The target is the protein required for attachment to host cells from the bacterium Planctomicrobium piriforme, and the sequence used here may be only one domain of it. Everything below, from the shapes of the complexes to the verdicts on binding, is computed from models of binder and target together and not measured at a bench. Whether any of these designs really binds is unknown.

The target's sequence: MSYRREPRISNDTWILVADRAHAVVYHSIWPELAKLEPVQSLNHPEGSAHRDDVLTDRPGRFAAPGVPMQSGEPQTDFRHRTANDFAVELVDRLEQGRNNNEFGRLIVVAPPLFLGVLRDRYSAPLAKTIVLELDKELAEASTPEIADHVRQHLAEAVATT

The binder is a nanobody, a single antibody domain that reaches its target mostly through three loops, CDR1, CDR2 and CDR3. Residues are numbered straight along each chain.

The starting binder's sequence: QVQLVETGGGLVQAGGSLRLSCAASGNIRSIIAMGWFRQAPGKQRELVAAILSDGFTTYADSVKGRFTISRDNTKGSVYLQMNSLKPEDTAVYYCAALVQRPGGSLESYWGRGTQVTVSS

A model of the two together, with the target as the first chain:
């Protein structure tokens, strides 16, 4: 078939299951996805822990008596920046794993908006490792549930690929 | 490249059974999932059943308990046993395979389809 040397793609597979505040990286062997072993958990408490503090610190809408109205960043911009910060952290971890040959294939599971934030951060080489993306909120799901969702999605992907 | 050939379709009375077969040829080691999809006139193509290389199986709700997908690991063949057939099972049934390309991307291959007709 091929007369060129083709790089081998490792069957070591990482599955990132994340939302904007919490992520777990699992390892499995492609294409057998029934057994997921956790590699690392990552947390970004600023993604959720600062929401109440933002309300007490919002300029503009809740100006303190005798203080000029402050022009501040909208709440949506602050939350988006926080999600971007976590996405940078996650992508850096994925890039480190790729550079260290810890995986050859990547599956990403995240809620739709956060999946978009992650996509904006991938390098081209990292993006090339992604074999599957699931727009699901599974950060609180058990390992068997995650495995079932990934495999169901893969079965359905036959029609859309 | 993978080629898929379906057999076993036909006409059957309601309550009857049929067994569909799909023979895969070519680079079958790259197949990571195989399954059956069906399309009735005027309807969208829908997943009927699939089996992944790790043995995971899934079924459409409308066929659970009546249809069984299985695989011959040595031949790259997949089968759909269809029992207790109903007129609403009438459709063209397509075998499909999800293949991993050498660069890691995924690609689908489809058979030409086989007609299943269930008369009342």
């Amino acid at each position: 078939m091929s007369y060129r040397r083709e790089p081998r793609i490792s069957n070591d597979t990482w599955i990132l299951v994340a939302d904007r505040a919490h992520a777990v990286v699992y390892h499995s062997i492609w294409p057998e996805l029934a057994k997921l072993e956790p590699v690392q958990s990552l947390n970004h408490p600023e993604g959720s822990a600062h929401r109440d503090d933002v309300l007490t610190d919002r300029p503009g809408r809740f100006a303190a008596p005798g203080v000029p109205m402050q022009s501040g960043e909208p709440q949506t911009d602050f939350r988006h920046r926080t999600a971007n910060d976590f996405a940078v952290e996650l992508v850096d971890r994925l890039e480190q794993g790729r550079n260290n040959n810890e995986f050859g294939r990547l599956i990403v599971v995240a809620p739709p908006l956060f999946l978009g934030v992650l996509r904006d951060r991938y390098s081209a080489p990292l993006a090339k490792t992604i074999v599957l993306e699931l727009d699901k909120e599974l950060a609180e799901a058990s390992t068997p549930e995650i495995a079932d969702h990934v495999r169901q999605h893969l079965a359905e992907a036959v029609a859309t690929t | 490249q993978v080629q898929l050939v379906e057999t076993g379709g036909g006409l059957v009375q309601a309550g009857g059974s049929l067994r569909l077969s799909c023979a895969a040829s070519g680079n079958i080691r790259s197949i990571i999932a195989m399954g059956w999809f069906r399309q009735a006139p005027g309807k969208q193509r829908e997943l009927v059943a699939a089996i992944l290389s790790d043995g995971f199986t899934t079924y459409a709700d409308s066929v659970k308990g009546r249809f069984t997908i299985s695989r011959d690991n040595t031949k790259g063949s997949v089968y759909l046993q269809m029992n207790s057939l109903k007129p609403e099972d009438t459709a063209v049934y397509y075998c499909a395979a999800l293949v991993q390309r050498p660069g890691g991307s995924l690609e689908s291959y489809w058979g030409r389809g086989t007609q299943v007709t269930v008369s009342s």

In the model, the starting design sits against two neighboring features of the target: a helix carrying R151, Q152, L154, A155, V158 and A159, and a loop carrying W30, P31 and E32. The binder's I32, in CDR1, rests on W30, P31 and L154. In CDR2, L52 covers R151, L154 and A155, while D54 forms a salt bridge with R151 and a hydrogen bond to the backbone of the target's L33. F56 lies on R151 and Q152, and T58 hydrogen-bonds to Q152. From CDR3, L98 nestles among L154, V158 and T161, Q100 hydrogen-bonds to W30 and R105, and S108 bonds to the backbone of V158. Two framework residues, F37 and W110, cover V158 and A159. The contact surface is thus a greasy helix face with charged residues at its edge.

The first trial combines D54L, F56V, T58Q and G104R. The first three replace the CDR2 contacts just described; G104, in CDR3, only grazes the target's V131. As a variant of the running best, this combination is predicted to be a weaker binder of the target, so the starting design stays. L54 still touches E32 but loses the salt bridge with R151, and V56 no longer reaches Q152. Q58 now hydrogen-bonds to D148, and R104 spreads over I9, K128, T129 and V131. Those new contacts evidently don't compensate, perhaps because a greasy leucine cannot replace the charge at 54, though four mutations together leave the blame unassigned.

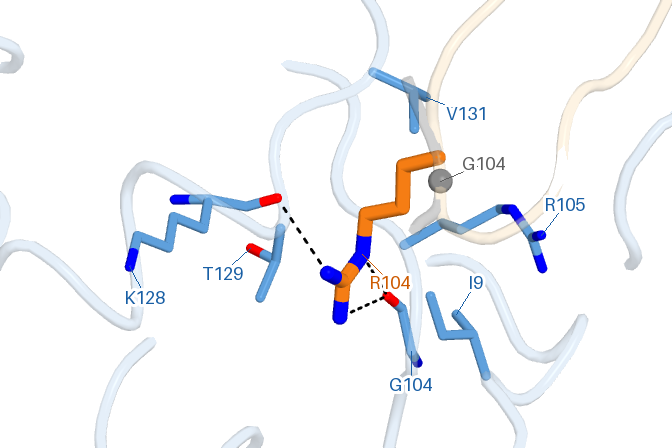
Close-up of G104R, with the old side chain in gray, the new one in orange and the target's I9, G104, R105, K128, T129 and V131 in blue. Dashes in these pictures mark polar contacts in a single prediction; the text follows the consensus of the predictions, so the two can differ.

Next come L52M, D54Q, L98V and Q100L, which touch both the helix and the W30 loop. L52 and L98 supply greasy contact, D54 the salt bridge, and Q100 the hydrogen bonds to W30 and R105. The modeled grip of the L52M/D54Q/L98V/Q100L variant on the target is far looser than before, and the running best is unchanged. The model finds no reliable placement for this binder, so there are no new contacts to read. One plausible factor is that Q54 is neutral and cannot pair with the target's R151 as an acid does.

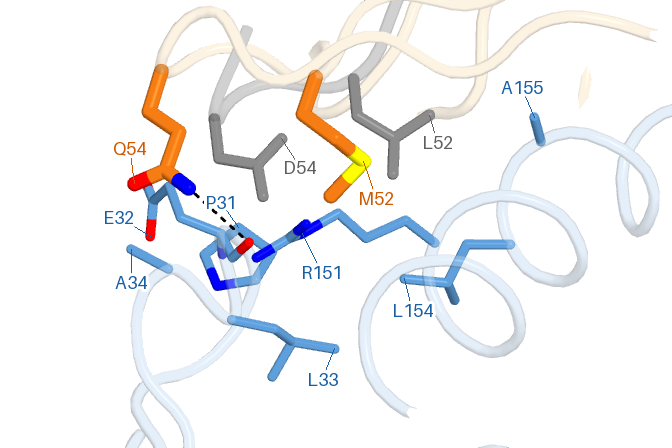
Close-up of D54Q and L52M, with the target's P31, E32, L33, A34, R151, L154 and A155.

The third trial places three arginines in the binder, I32R, D54R and F56R, alongside L52I. The original four residues form a nearly continuous patch over W30, P31, E32, R151 and L154. Taken together, these mutations appear, in the predictions, to disfavor binding strongly, and the running best stands. Again no dependable pose emerges. A likely problem is charge: D54R swaps an attractive partner of the target's R151 for a repelling one.

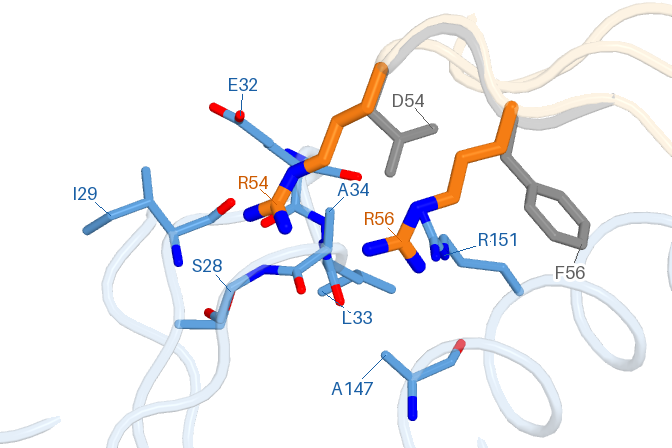
Close-up of D54R and F56R, with the variant laid onto the earlier design's pose and the target's S28, I29, P31, E32, L33, A34, K35, A147 and R151 shown.

T58V is tried alone. T58 both hydrogen-bonds to the target's Q152 and rests against it. For this binder, T58V is predicted to be binding-neutral, and the running best keeps its threonine. V58 gives up the hydrogen bond but still covers Q152, while L52 loses its touch on L154. Valine and threonine are close in size, which may be why the trade comes out even.

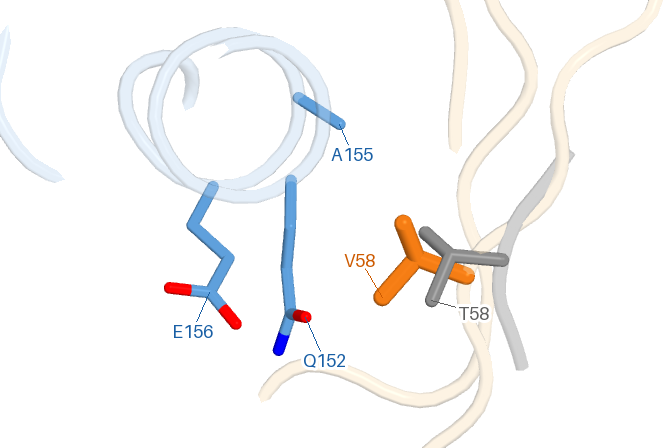
Close-up of T58V, with the target's Q152, A155 and E156.

The fifth trial joins L52W, D54N and L98V. The old residues provide the greasy cover over L154 and its neighbors and the salt bridge to R151. As a variant of the running best, the combination is expected to be a much weaker binder of the target, and it is not carried forward. Here the model does show a pose, but a shifted one. W52 reaches E32, R151 and L154, and N54 still touches E32 without its salt bridge. V98 keeps only V158, and T58 loses its hydrogen bond to Q152. New contacts with W30, P31 and E32 appear elsewhere, yet the overall fit seems poorer, perhaps partly because the charge at 54 is gone.

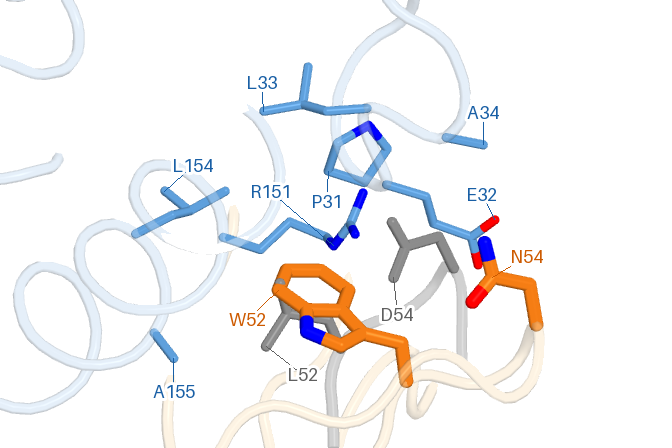
Close-up of L52W and D54N, with the target's P31, E32, L33, A34, R151, L154 and A155.

S53T is a small change in CDR2, where S53 just brushes the target's P31. The S53T variant's computed grip on the target is no tighter or looser than before, so the running best keeps S53. T53 brushes P31 in the same way; one extra methyl group at the edge seems to matter little here.

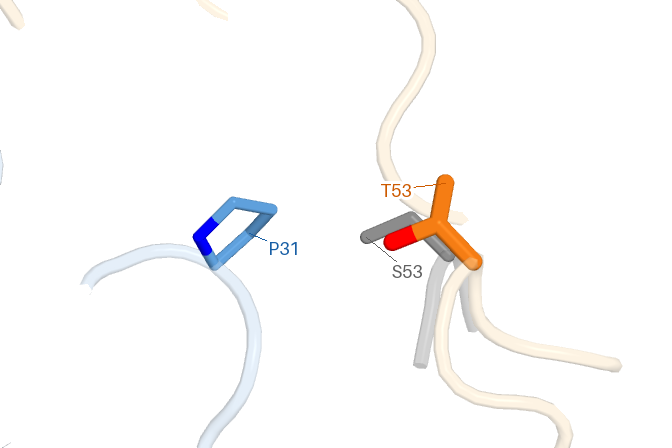
Close-up of S53T, with the target's P31.

The next trial returns to three familiar positions with L52Y, D54N and Q100I. They begin with greasy contact to the helix, the salt bridge to R151, and hydrogen bonds to W30 and R105. Taken as a set, these mutations are predicted to disfavor binding strongly, and the running best remains. No trustworthy pose is available. Both N54 and I100 give up polar abilities their predecessors used, a possible cause that the trial can't separate from L52Y.

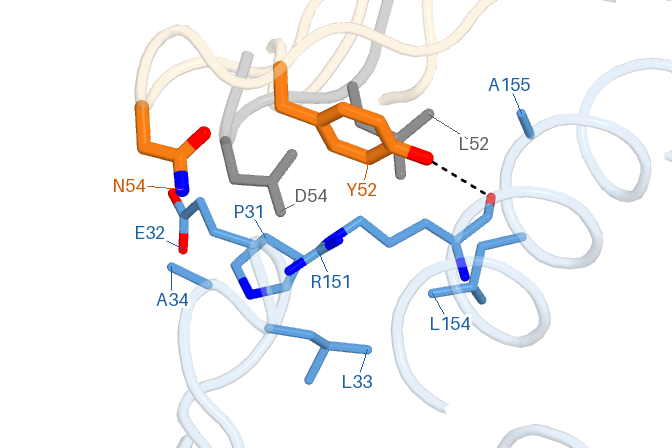
Close-up of L52Y and D54N, with the target's P31, E32, L33, A34, R151, L154 and A155.

I32L, D54N and L106T follow. I32 sits on W30, P31 and L154, D54 holds its usual salt bridge, and L106, in CDR3, lightly brushes W30, V131, L154 and T161. For this binder, the combination is predicted to hinder binding badly, and it is dropped. The model offers no firm placement to examine. Since leucine is so like isoleucine, the lost charge at 54 is a reasonable suspect, but only a suspect.

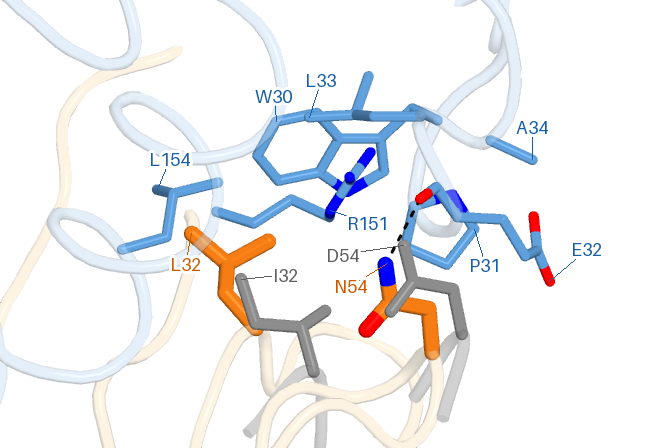
Close-up of D54N and I32L, with the target's W30, P31, E32, L33, A34, R151 and L154.

F56N is a single mutation, which makes it more informative. F56 lays its aromatic ring over the target's R151 and Q152. As a variant of the running best, F56N is predicted to be a much weaker binder of the target, and F56 stays. The variant's pose is too uncertain to interpret, but asparagine is smaller and has no ring, so the broad cover over R151 and Q152 is probably what goes missing.

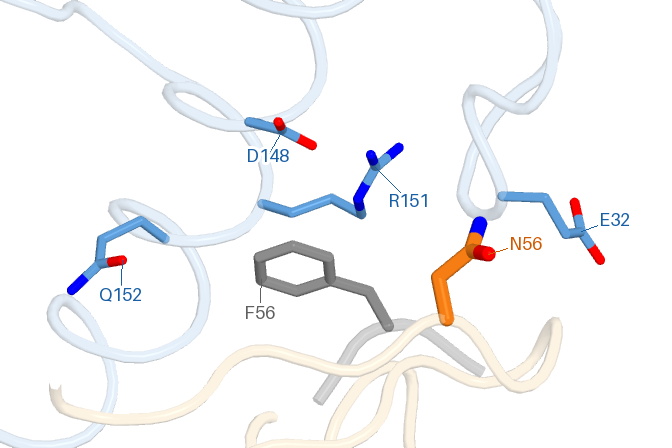
Close-up of F56N, with the target's E32, D148, R151 and Q152.

Trial ten changes three CDR2 residues at once: L52S, D54S and F56I. Together the originals cover R151, Q152, L154 and A155 and supply the salt bridge. The modeled grip of the L52S/D54S/F56I variant on the target is far looser than before, leaving the running best in place. There is once more no reliable pose. The set removes a greasy side chain, a charge and an aromatic ring, and any of these losses could contribute.

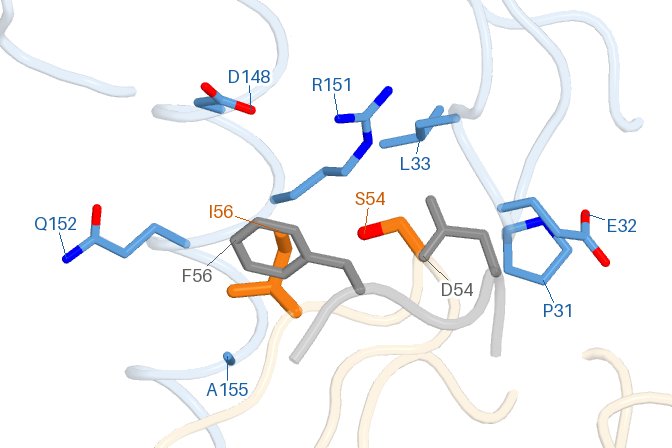
Close-up of D54S and F56I, with the target's P31, E32, L33, D148, R151, Q152 and A155.

F56Y revisits the aromatic position alone, starting again from F56 on R151 and Q152. Taken on its own, F56Y appears binding-neutral in the predictions, and the running best keeps phenylalanine. Y56 holds both contacts and adds a hydrogen bond to Q152, although D54 now has its like charge close to the target's E32. Keeping the ring seems to preserve what matters at this position.

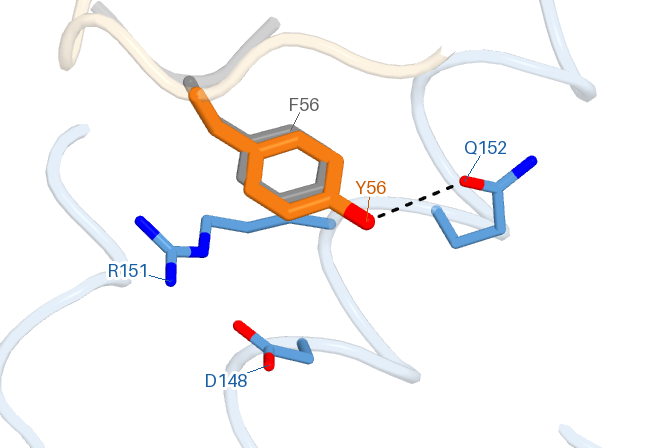
Close-up of F56Y, with the target's D148, R151 and Q152.

A96F moves to CDR3, where the small A96 only grazes the target's V158. For this binder, A96F is predicted to hinder binding strongly, and A96 remains. No settled pose comes out of the model. Phenylalanine is far larger than alanine, so crowding is the likely explanation.

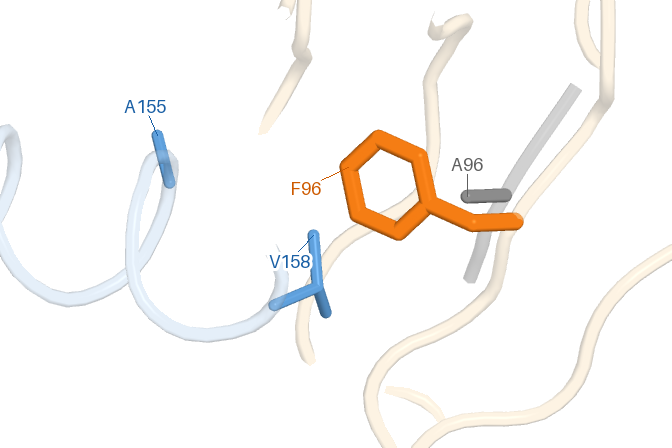
Close-up of A96F, with the target's A155 and V158.

The next trial gathers S53T, T58V, Q100E and G103D. S53 brushes P31, T58 bonds to Q152, Q100 bonds to W30 and R105, and G103 grazes the target's I9. As a variant of the running best, this combination is predicted to be a stronger binder of the target, and all four mutations are carried forward. E100 keeps its hydrogen bond to W30 and gains a salt bridge with R105. T53 now also brushes E32, V58 still covers Q152, and D103 merely grazes I9. The new opposite-charge pair at R105 is the most visible gain, though the trial doesn't isolate it.

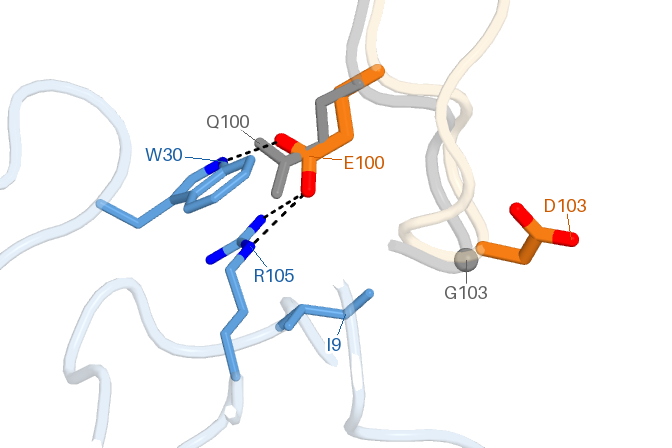
Close-up of Q100E and G103D, with the target's I9, W30 and R105.

On this new background come I32F, P102V and D103S. I32 rests on W30 and P31, while P102 and D103 only graze the target's I9. The modeled grip of the I32F/P102V/D103S variant on the target is much looser than before, and none of the three is kept. F32 actually adds contact with L154, but L52 loses that same residue and D54 loses E32. The bulkier ring may disturb its neighbors; the contacts alone don't fully explain so large a drop.

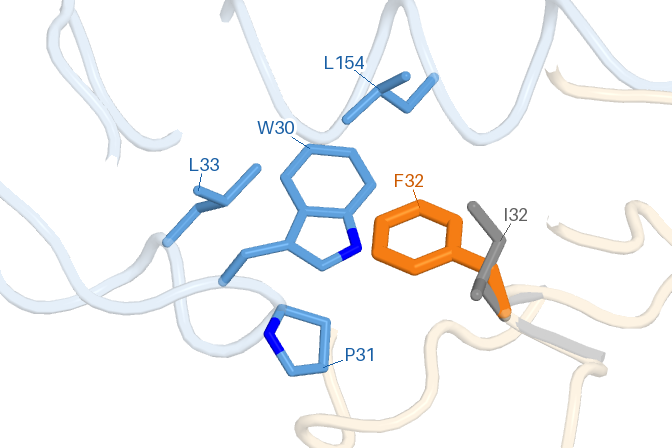
Close-up of I32F, with the target's W30, P31, L33 and L154.

A33V is a single change in CDR1, where A33 barely meets the target's A155. Taken on its own, A33V appears to favor binding in the predictions, and V33 joins the running best. The valine now lies against L154, A155 and V158, while L47, A50 and L52 each give up a contact nearby. A slightly larger greasy side chain probably suits this greasy stretch of helix.

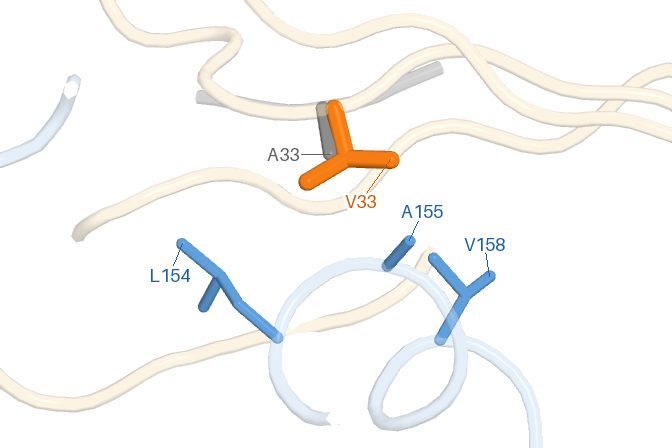
Close-up of A33V, with the target's L154, A155 and V158.

I32V, T57A and G104L come next. I32 sits on W30 and P31, T57 has no steady contact with the target, and the binder's G104 just grazes I9. For this binder, the combination is predicted to help binding, and all three mutations are carried forward. V32 adds L154 to its contacts, A57 still touches nothing steadily, and L104 settles over I9, R105, T129 and V131. Filling the space beside I9 and V131 with a greasy side chain is a likely benefit, but the three changes can't be credited separately.

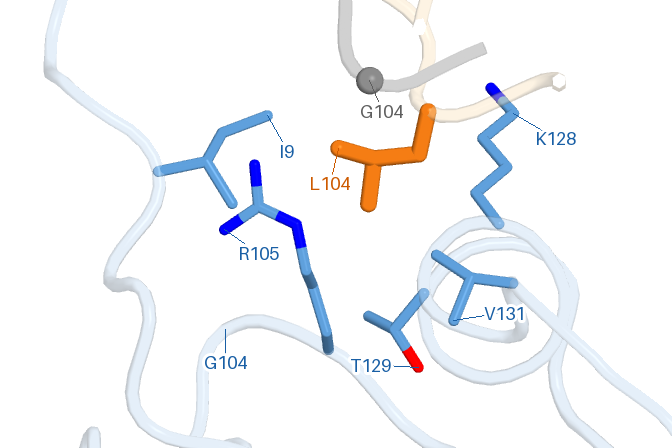
Close-up of G104L, with the target's I9, G104, R105, K128, T129 and V131.

The following trial makes V33T, V58T, S105R and S108T. V33 lies on L154, A155 and V158; V58 covers Q152 and A155; S105 has no steady contact; and S108 hydrogen-bonds to T161 and to the backbone of V158. As a variant of the running best, the combination is predicted to be an equally effective binder of the target, so the running best stays as it is. T33 hydrogen-bonds to the backbone of L154, and T58 bonds to Q152. T108 keeps its bond to V158 but loses T161, and R105 still touches nothing steadily. New polar contacts may roughly balance the greasy ones given up.

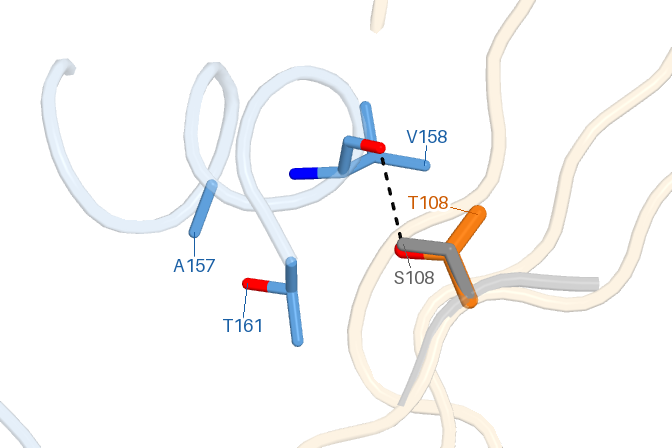
Close-up of S108T, with the target's A157, V158 and T161.

The last trial brings V32S, T53E and F56H. V32 covers W30, P31 and L154, T53 hydrogen-bonds to E32, and F56 lies on R151. The modeled grip of the V32S/T53E/F56H variant on the target is much looser than before, and it is not adopted. S32 only grazes W30 and P31, H56 still touches R151, and L52 loses A155. E53 rests on P31 with its negative charge close to that of the target's E32, a probable source of repulsion.

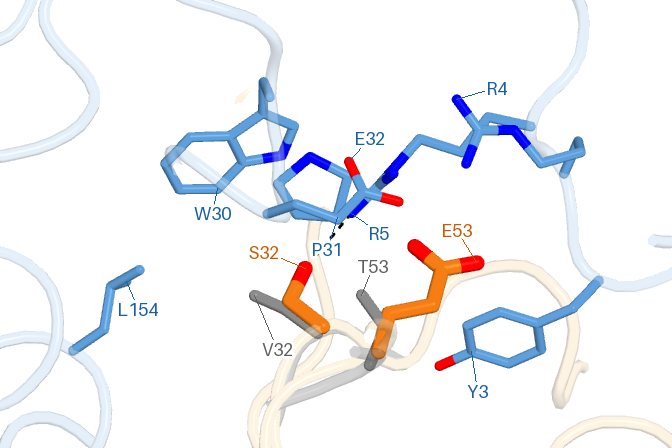
Close-up of V32S and T53E, with the target's Y3, R4, R5, W30, P31, E32 and L154.

The overall best is therefore the design that emerged from the trial of I32V, T57A and G104L. It differs from the start by those three plus A33V, S53T, T58V, Q100E and G103D, and it is predicted to bind far better than the starting design.

The final binder's sequence: QVQLVETGGGLVQAGGSLRLSCAASGNIRSIVVMGWFRQAPGKQRELVAAILTDGFAVYADSVKGRFTISRDNTKGSVYLQMNSLKPEDTAVYYCAALVERPDLSLESYWGRGTQVTVSS

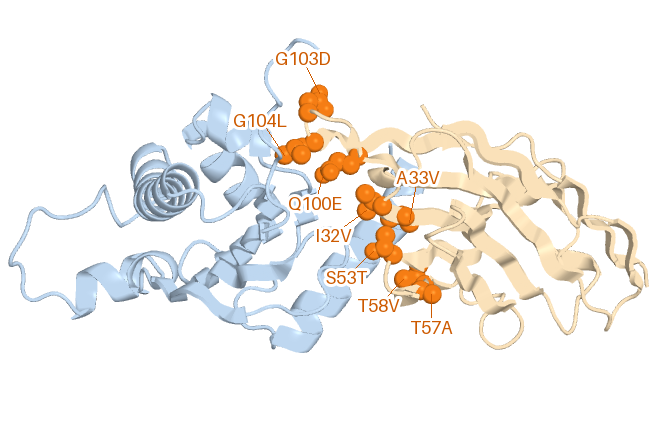
The whole final complex, with the target in pale blue, the binder in pale orange and the side chains that differ from the start as orange spheres.

What does this target want from a binder? The predictions favor a greasy center with well-placed charges around it. Against the helix at L154, A155 and V158, they favor valine at 33, the clearest gain because it was tested alone. Leucine at 52 and 98 also looks worth keeping: every set that replaced either one did worse, though always with other changes, including one at 54. Position 32 seems to want a modest greasy residue such as valine; sets with arginine, leucine, phenylalanine or serine there all lost.

At the charged edge, an acid at 54 pairs with the target's R151, and every set without it fared worse, although it was never changed alone. Glutamate at 100 can pair with R105 and came in with a winning set, whereas leucine and isoleucine there appeared only in losing ones. Position 56 favors a large aromatic ring: phenylalanine and tyrosine score alike, asparagine alone is costly, and histidine appeared only in a losing set. At 104, leucine arrived with a gain and arginine with a loss, again in company.

Some positions are more forgiving. Threonine and valine are interchangeable at 58 when tested alone, and threonine is harmless at 53. The things to avoid are bulk at 96, positive charge facing R151, and negative charge at 53, beside E32, with the last two judged only from combined changes.